Mutating a Minibinder Against a PE Domain-Containing Protein

The target is a PE domain-containing protein from Pseudonocardiaceae.

Target sequence: MGDQFSVQLDRLDSLAGERLPGMAGAMGEALSHLNRVIDETDGAFIAPPSGEADLFAGARTEFRVTTDYLQQVLQDNVGNLELAAKALREIASRYRQADGQG

Starting binder sequence: MSEKIKYPKSAIEEILEEVFDLLKEANAVLDEALKILAKKGKGSADDPERFLSTIKDQIFEDTEKVAKKQKRVVYSAEEEEEEEEEE

The predicted pose of the binder on its target:
Amino acid sequence: MGDQFSVQLDRLDSLAGERLPGMAGAMGEALSHLNRVIDETDGAFIAPPSGEADLFAGARTEFRVTTDYLQQVLQDNVGNLELAAKALREIASRYRQADGQG
Amino acid sequence: MSEKIKYPKSAIEEILEEVFDLLKEANAVLDEALKILAKKGKGSADDPERFLSTIKDQIFEDTEKVAKKQKRVVYSAEEEEEEEEEE
């Protein structure tokens, strides 16, 4: 039991120390990519002057709604993943102490 | 030219797919962690373990919402083209 759980604790440490923080970083990079797309797109979605039909109003609205949502998802989950990594490290530390591995 | 409109939607579709894959992978990582904790069976589901489960559930909800956004972006673009072609 202890030997197999020691391997599982090593796995937990890898998830907490490498996987979750690395994924938080990847989400931060996706947020940067999203911000570049937003900046590059703002000029393409200018509403036409008054008196012209706005053929792209629906697409422009959906673009803004979607990008606002994605910014929030990415920002929130970068923080969530960092907090999850900390929580998992705490749990693994408690299990090492309880198991006598420290 | 519709290329300007297609470019922003295509770029958003790529980002939605990237975010979906990241959220899905994060959920799988947390699920693996929680399964390892459940196998230990010590029953010390204190604040950190319950907190971890809460984060996993939140990421799962975001994963499903992103998947719906992927469908809406594609559907909205098709709807605009088809509405002009429909009666």

All structures and binding outcomes here are computed predictions, and none has been checked by experiment.

The first mutant carries E25D and S44G, and the predicted effect on affinity is negligible. The binder's Glu25 forms a salt bridge with the target's Arg19. The shorter aspartate loses that bridge but still touches target Met23, which suggests that the charge pair adds little. Loop position 44 stays clear of the target. The starting design remains the incumbent, the best design so far.

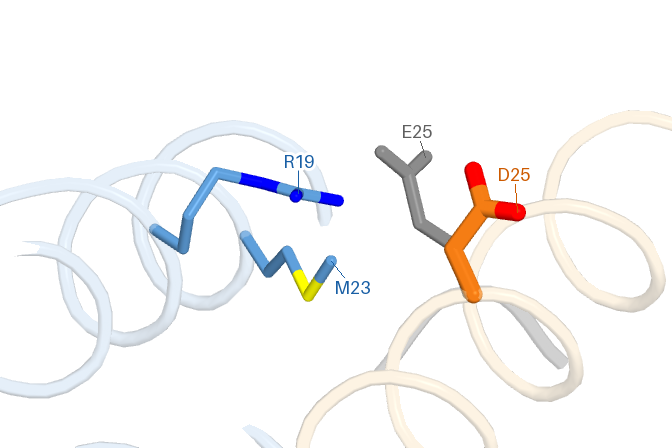
E25D near target Arg19 and Met23, with the old side chain gray, the new one orange and target residues blue. The close-ups each come from a single predicted structure, whose polar contacts are dashed; the text follows the consensus of the predictions, so the two can differ.

The I12L and K40Y changes seem to help predicted binding. Leu12 keeps the contact with target Phe63 and exchanges Thr67 for Thr66. Tyr40 keeps target Phe5 and exchanges Tyr95 for Gln8. An aromatic ring may suit Phe5 better than a flexible, charged lysine, although the two mutations cannot be separated. Both pass into the new incumbent.

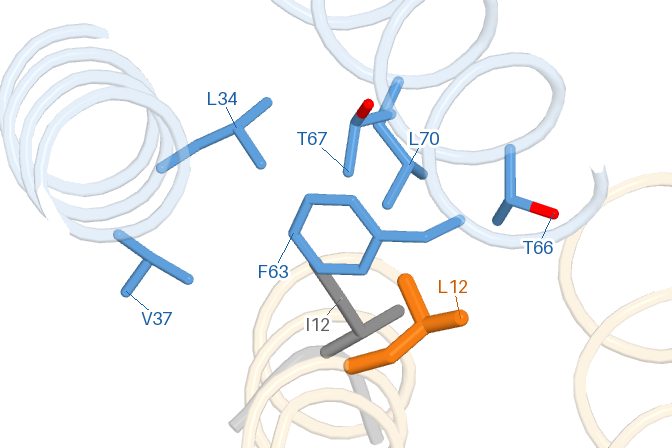
I12L among target Leu34, Val37, Phe63, Thr66, Thr67 and Leu70.

With L12G, L22N, L52M and R72P, the binder is predicted to hold the target less firmly. Gly12 has no side chain to offer target Phe63 and Thr66, and Pro72 loses the salt bridge to target Glu62. Glycine and proline also tend to destabilize helices, making them likelier causes than Asn22 and Met52, which both stay in contact. The incumbent stands.

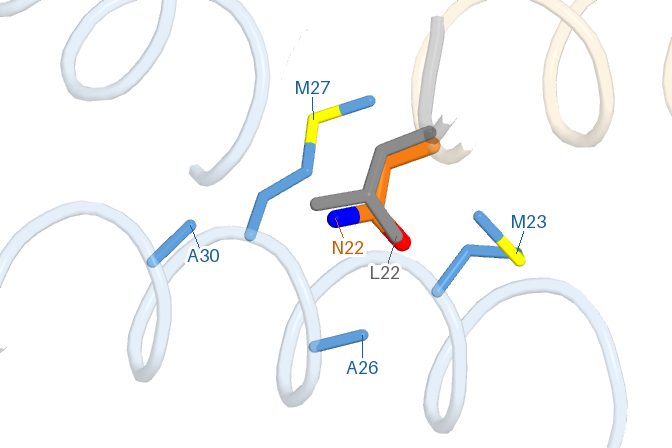
L22N beside target Met23, Ala26, Met27 and Ala30.

For Y40W and F51Y, the predicted affinity is essentially unaltered. Trp40 adds target Gln4 to the Phe5 and Gln8 contacts, while Tyr51 rests on target Leu83 as phenylalanine does. The larger side chains appear to fit without offering an advantage, and neither is kept.

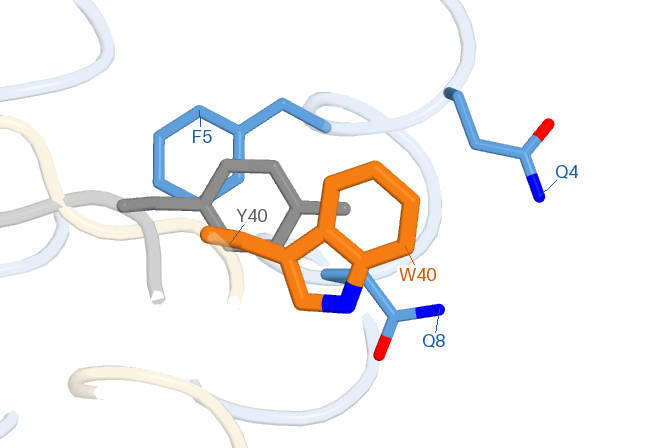
Y40W beside target Gln4, Phe5 and Gln8.

The binding prediction for A11E, L23V, F51Y and L52I is a loss. Glu11 brings a negative charge close to the target's Glu40. Leu23 lies against target Met27 and Val73, whereas the shorter valine only grazes Met27 and Asn77. Ile52 keeps target Leu88 but loses Ala84, and Tyr51 moves from Leu83 to Ala87. Repulsion and poorer hydrophobic filling could both contribute, and the mutant is discarded.

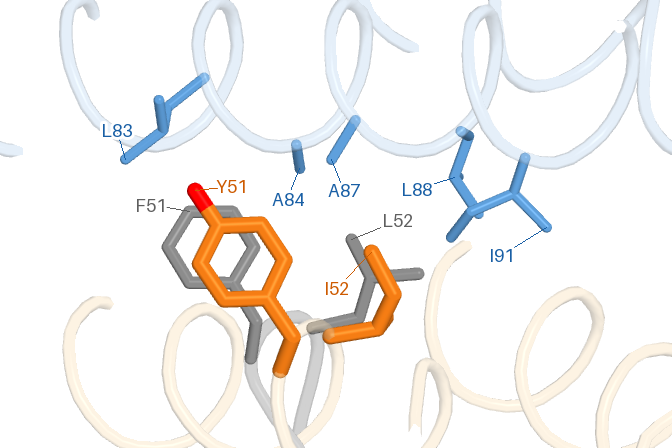
L52I and F51Y near target Leu83, Ala84, Ala87, Leu88 and Ile91.

From I15L, L16M, E25D and D46N, little effect on affinity is expected. Leu15 retains target His33, Leu34 and Val37, and Met16 retains Thr66 and Leu70, as befits swaps between hydrophobic residues of similar size. Asp25 and Asn46 give up salt bridges to target Arg19 and Arg94 at no evident net cost. The incumbent is unchanged.

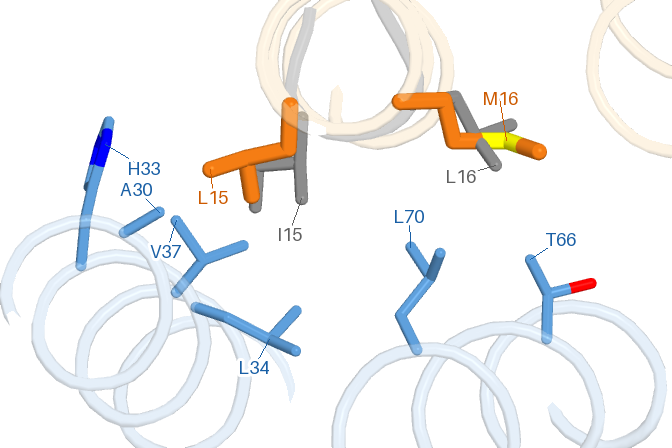
I15L and L16M along target Ala30, His33, Leu34, Val37, Thr66 and Leu70.

The E25Q and R72E changes seem to do almost nothing to predicted binding. Gln25 keeps target Met23 without the bridge to Arg19, and Glu72 replaces attraction to target Glu62 with a like-charge encounter. Water may screen these charges enough to make them minor. Neither mutation is retained.

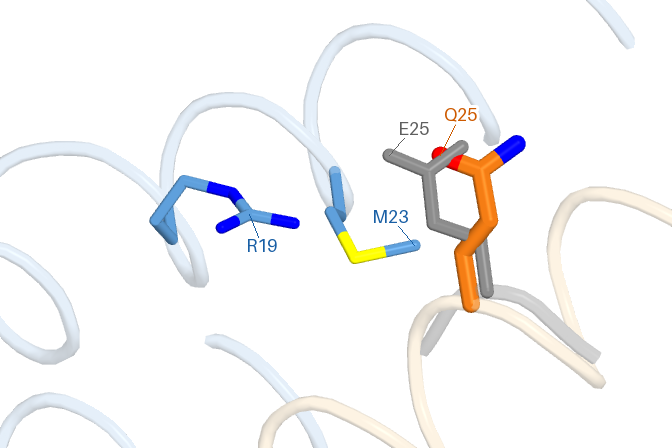
E25Q beside target Arg19 and Met23.

With A26S, V29I and I55F, the binder is predicted to grip the target more firmly. Ile29 adds target Leu15 and Met23 to valine's contacts with Arg19 and Leu20. Phe55 adds target Asn77 and Leu81 to Asn80 and Ala84. Ser26, by contrast, only brushes Met23, Met27 and Leu81. Fuller burial by the two larger side chains is a plausible explanation, but none of the mutations is tested alone. This mutant becomes the incumbent.

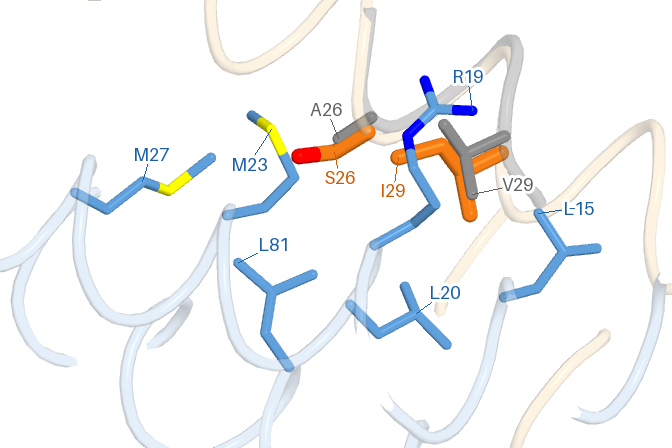
V29I and A26S near target Leu15, Arg19, Leu20, Met23, Met27 and Leu81.

For L12Y, E25V, L37F and G41Q, the predicted affinity is severely compromised. Phe37 keeps target Leu12 and Ile91 but loses Leu88 and Tyr95. Gln41 loses the backbone hydrogen bond from the binder's loop to target Tyr95, perhaps because the turn needs glycine's flexibility. Val25 drops the Arg19 bridge. Tyr12 gains a hydrogen bond to target Thr66, but an added bond does not guarantee a better fit. All four are rejected.

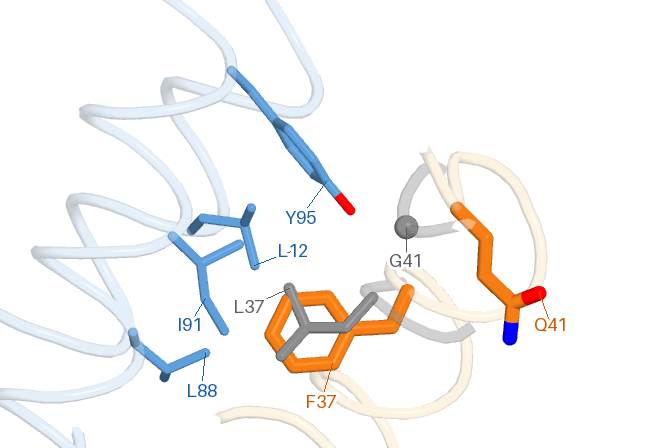
L37F and G41Q near target Leu12, Leu88, Ile91 and Tyr95.

The binding prediction for A11F, S26I and L37M is no real change. Phe11 engages target Val37 and Phe63, and Ile26 sits more closely against Met23 and Leu81. Met37 keeps target Leu88, Ile91 and Tyr95 but loses Leu12. The binder's Val19 and Leu23 meanwhile lose target Leu70 and Val73, so gains and losses may cancel. The incumbent stays.

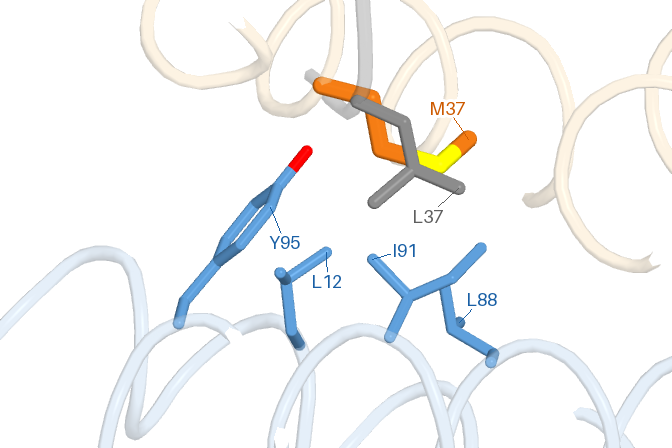
L37M among target Leu12, Leu88, Ile91 and Tyr95.

The predicted effect of I15V, D62E and K65P on affinity is strongly detrimental. Val15 still meets target His33 and Leu34 but no longer reaches Val37. Binder Glu62 loses target Val73 and approaches the like-charged Asp76. Pro65 still touches target Tyr69, but proline lacks the amide hydrogen needed for helical hydrogen bonding and may distort the binder's second helix. None is carried forward.

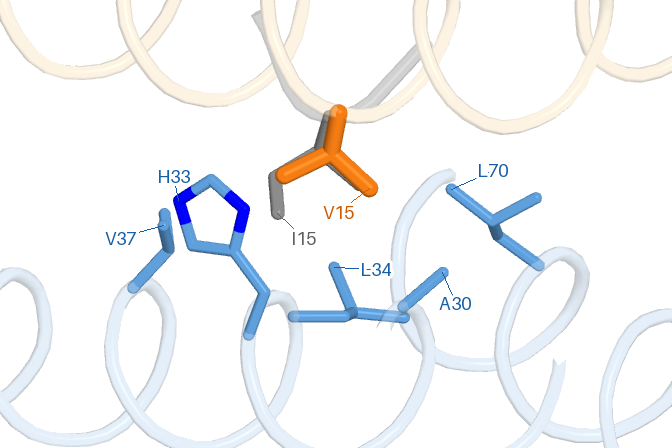
I15V beside target Ala30, His33, Leu34, Val37 and Leu70.

The I36V, Y40I and D46W changes seem to hurt predicted binding. Val36 keeps target Gln8, Arg11 and Leu12, and Ile40 adds Tyr95 to Phe5 and Gln8. Trp46 trades its salt bridge with target Arg94 for nonpolar contact with Ile91, Arg94 and Tyr95. These contacts do not readily explain the loss, though binder Lys39 now lies near the like-charged target Arg11. The incumbent is retained.

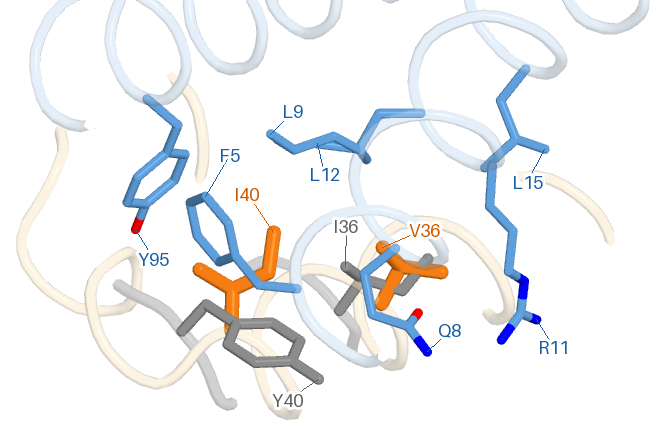
Y40I and I36V near target Phe5, Gln8, Arg11, Leu12 and Tyr95.

With S44D and E80I, the binder is expected to hold the target about as firmly as before. Neither position makes a lasting contact with the target in either form, so even these sharp changes in chemistry have little to act on. Both are set aside.

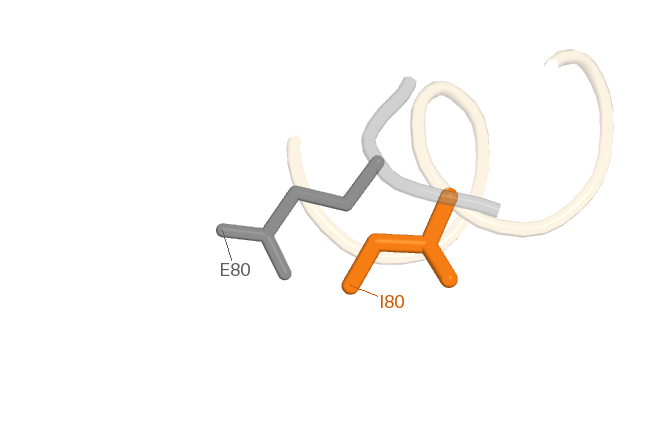
E80I, with the old binder overlaid on the new pose and no target residue near enough to draw.

For P8A, P48I, F51Y and D62E, the predicted affinity is improved. Ala8 settles against target Thr41, Phe45 and Phe63, contacts that Pro8 makes in the starting design but lacks in the incumbent. Ile48 keeps target Ala87 and Ile91. Tyr51 hydrogen-bonds to the backbone of target Asn80, and binder Glu62 switches its hydrogen bond from target Tyr69 to Asn77. Removing two helical prolines may help the binder seat itself. F51Y and D62E also occur in poorer mutants, so their value may depend on context. All four enter the incumbent.

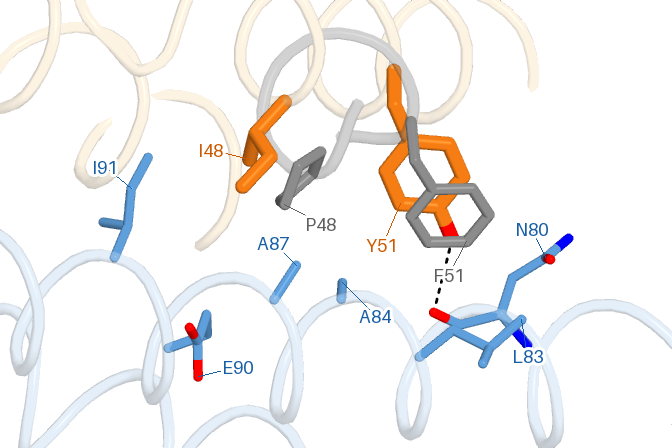
F51Y and P48I along target Asn80, Leu83, Ala84, Ala87, Glu90 and Ile91.

The binding prediction for M1Q, L23I and L30I is a large loss. Gln1 makes weaker contact with target Ala44, while Ile30 sits closer to Leu20. Ile23, like valine earlier, loses target Val73 and only skims Met27 and Asn77. In both mutants, binder Leu12 and Leu16 also lose target Thr66. The parallel suggests that branching next to the backbone fits position 23 poorly, though neither mutant isolates it. The incumbent stands.

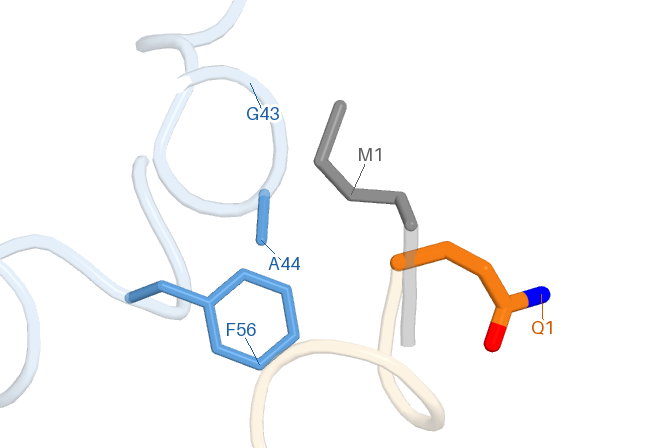
M1Q near target Gly43, Ala44 and Phe56.

From E25N, A33S and K65R, no appreciable effect on affinity is expected. Asn25 keeps target Met23 without the Arg19 bridge, Ser33 remains small enough to sit against target Leu88, and Arg65 lies along Tyr69 as lysine does. The fit appears largely preserved, and the mutations are not kept.

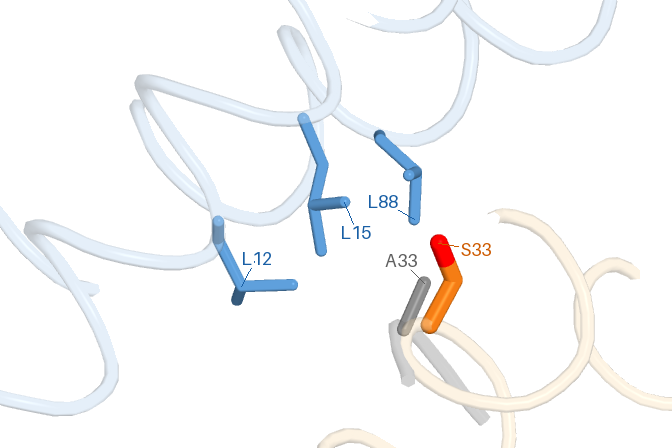
A33S among target Leu12, Leu15 and Leu88.

The I5V, A45V, Y51M and K69W changes seem to leave predicted binding where it is. Val5 and Trp69 add target Ala44 and Val65, respectively, while Val45 loosens its contact with Ile91. Met51 gives up the hydrogen bond to target Asn80, although binder Gln58 forms another to that residue. These exchanges may balance, and the incumbent remains.

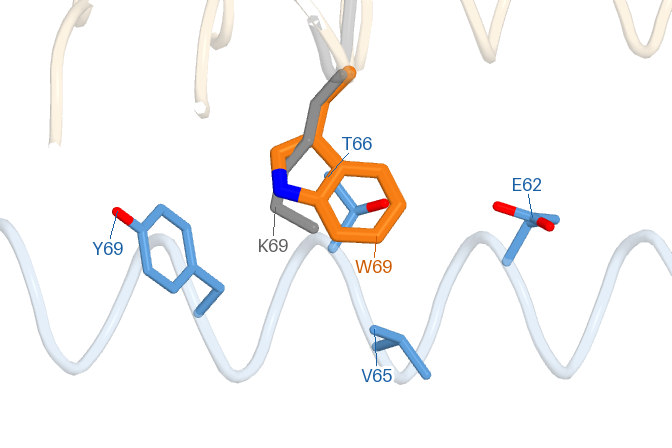
K69W beside target Glu62, Val65, Thr66 and Tyr69.

With L22N and E80I, the binder is predicted to hold the target about as well. Asn22 keeps target Met23 and Met27 and hydrogen-bonds to the backbone of Ala26, while Ile80 now reaches target Phe56 and Ala59. This tolerance suggests that the earlier loss involving L22N arose from the accompanying mutations. Neither change is adopted.

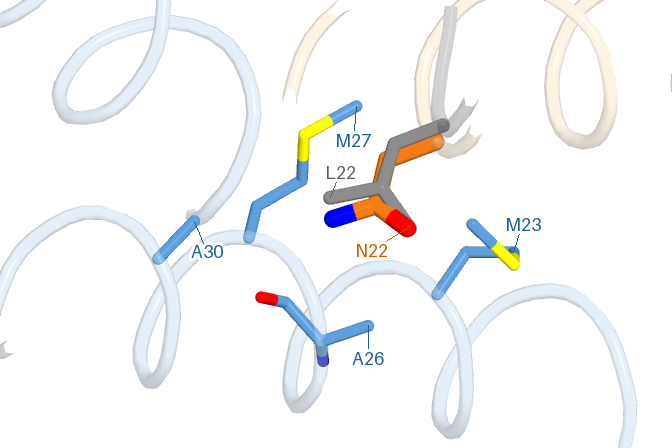
L22N next to target Met23, Ala26, Met27 and Ala30.

For F55M and K65P, the predicted affinity is compromised. Met55 keeps target Asn80 and Ala84 but loses Leu81, and binder Tyr51 loses its hold on Asn80 and Ala84. Pro65 still touches target Tyr69. Both mutants containing Pro65 fare worse while Arg65 is tolerated, which points to helix disruption, though losing the ring at 55 may also matter. The mutant is rejected.

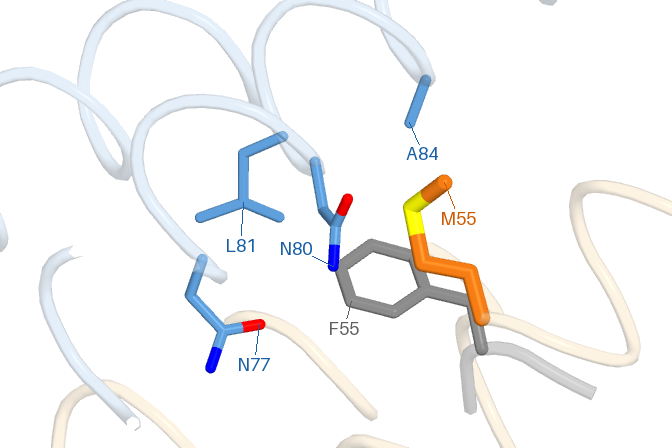
F55M beside target Asn77, Asn80, Leu81 and Ala84.

The best design overall therefore combines P8A, I12L, A26S, V29I, K40Y, P48I, F51Y, I55F and D62E. Its predicted binding is far better than that of the starting design, and its interface is modelled with confidence.

Final binder sequence: MSEKIKYAKSALEEILEEVFDLLKESNAILDEALKILAKYGKGSADDIERYLSTFKDQIFEETEKVAKKQKRVVYSAEEEEEEEEEE

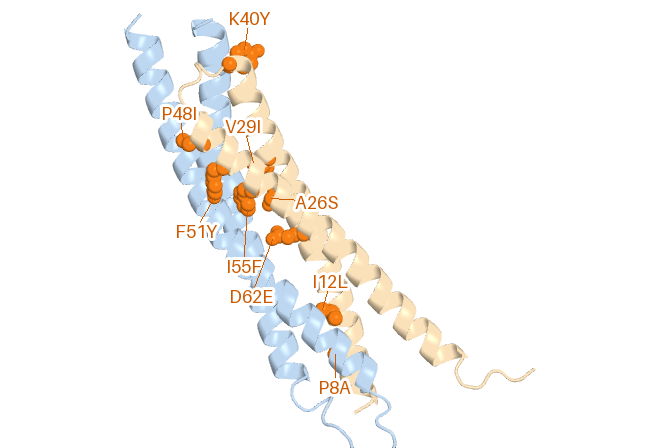
The final complex, with the target pale blue, the binder pale orange and side chains that differ from the start as orange spheres.

The predictions favor two intact helices presenting closely fitted hydrophobic side chains, although most mutations are judged only in groups. On the binder's first helix, they favor alanine at 8 against target Thr41, Phe45 and Phe63, leucine at 12 against Phe63 and Thr66, and leucine at 23 against Met27 and Val73. Medium-sized hydrophobic residues at 15, 16 and 19 cover target Leu34, Val37, Leu70 and Leu74. Isoleucine suits 29, beside target Leu15, Leu20 and Met23. A small residue suits 33, leucine or methionine 37, and an aromatic ring 40, beside target Phe5.

On the second helix, the favored design places Ile48 and Leu52 against target Ala87, Ile91, Ala84 and Leu88, and Phe55 against Leu81. Its Tyr51 and Glu62 hydrogen-bond to target Asn80 and Asn77, while lysine or arginine at 65 lies along Tyr69. Salt bridges from binder positions 25, 46 and 72 appear dispensable.

The predictions argue against proline within the second helix, glycine or tyrosine at 12, valine at 15, and valine or isoleucine at 23. They also counsel caution over an acid at 11 near target Glu40, phenylalanine at 37, and replacing the binder's Gly41.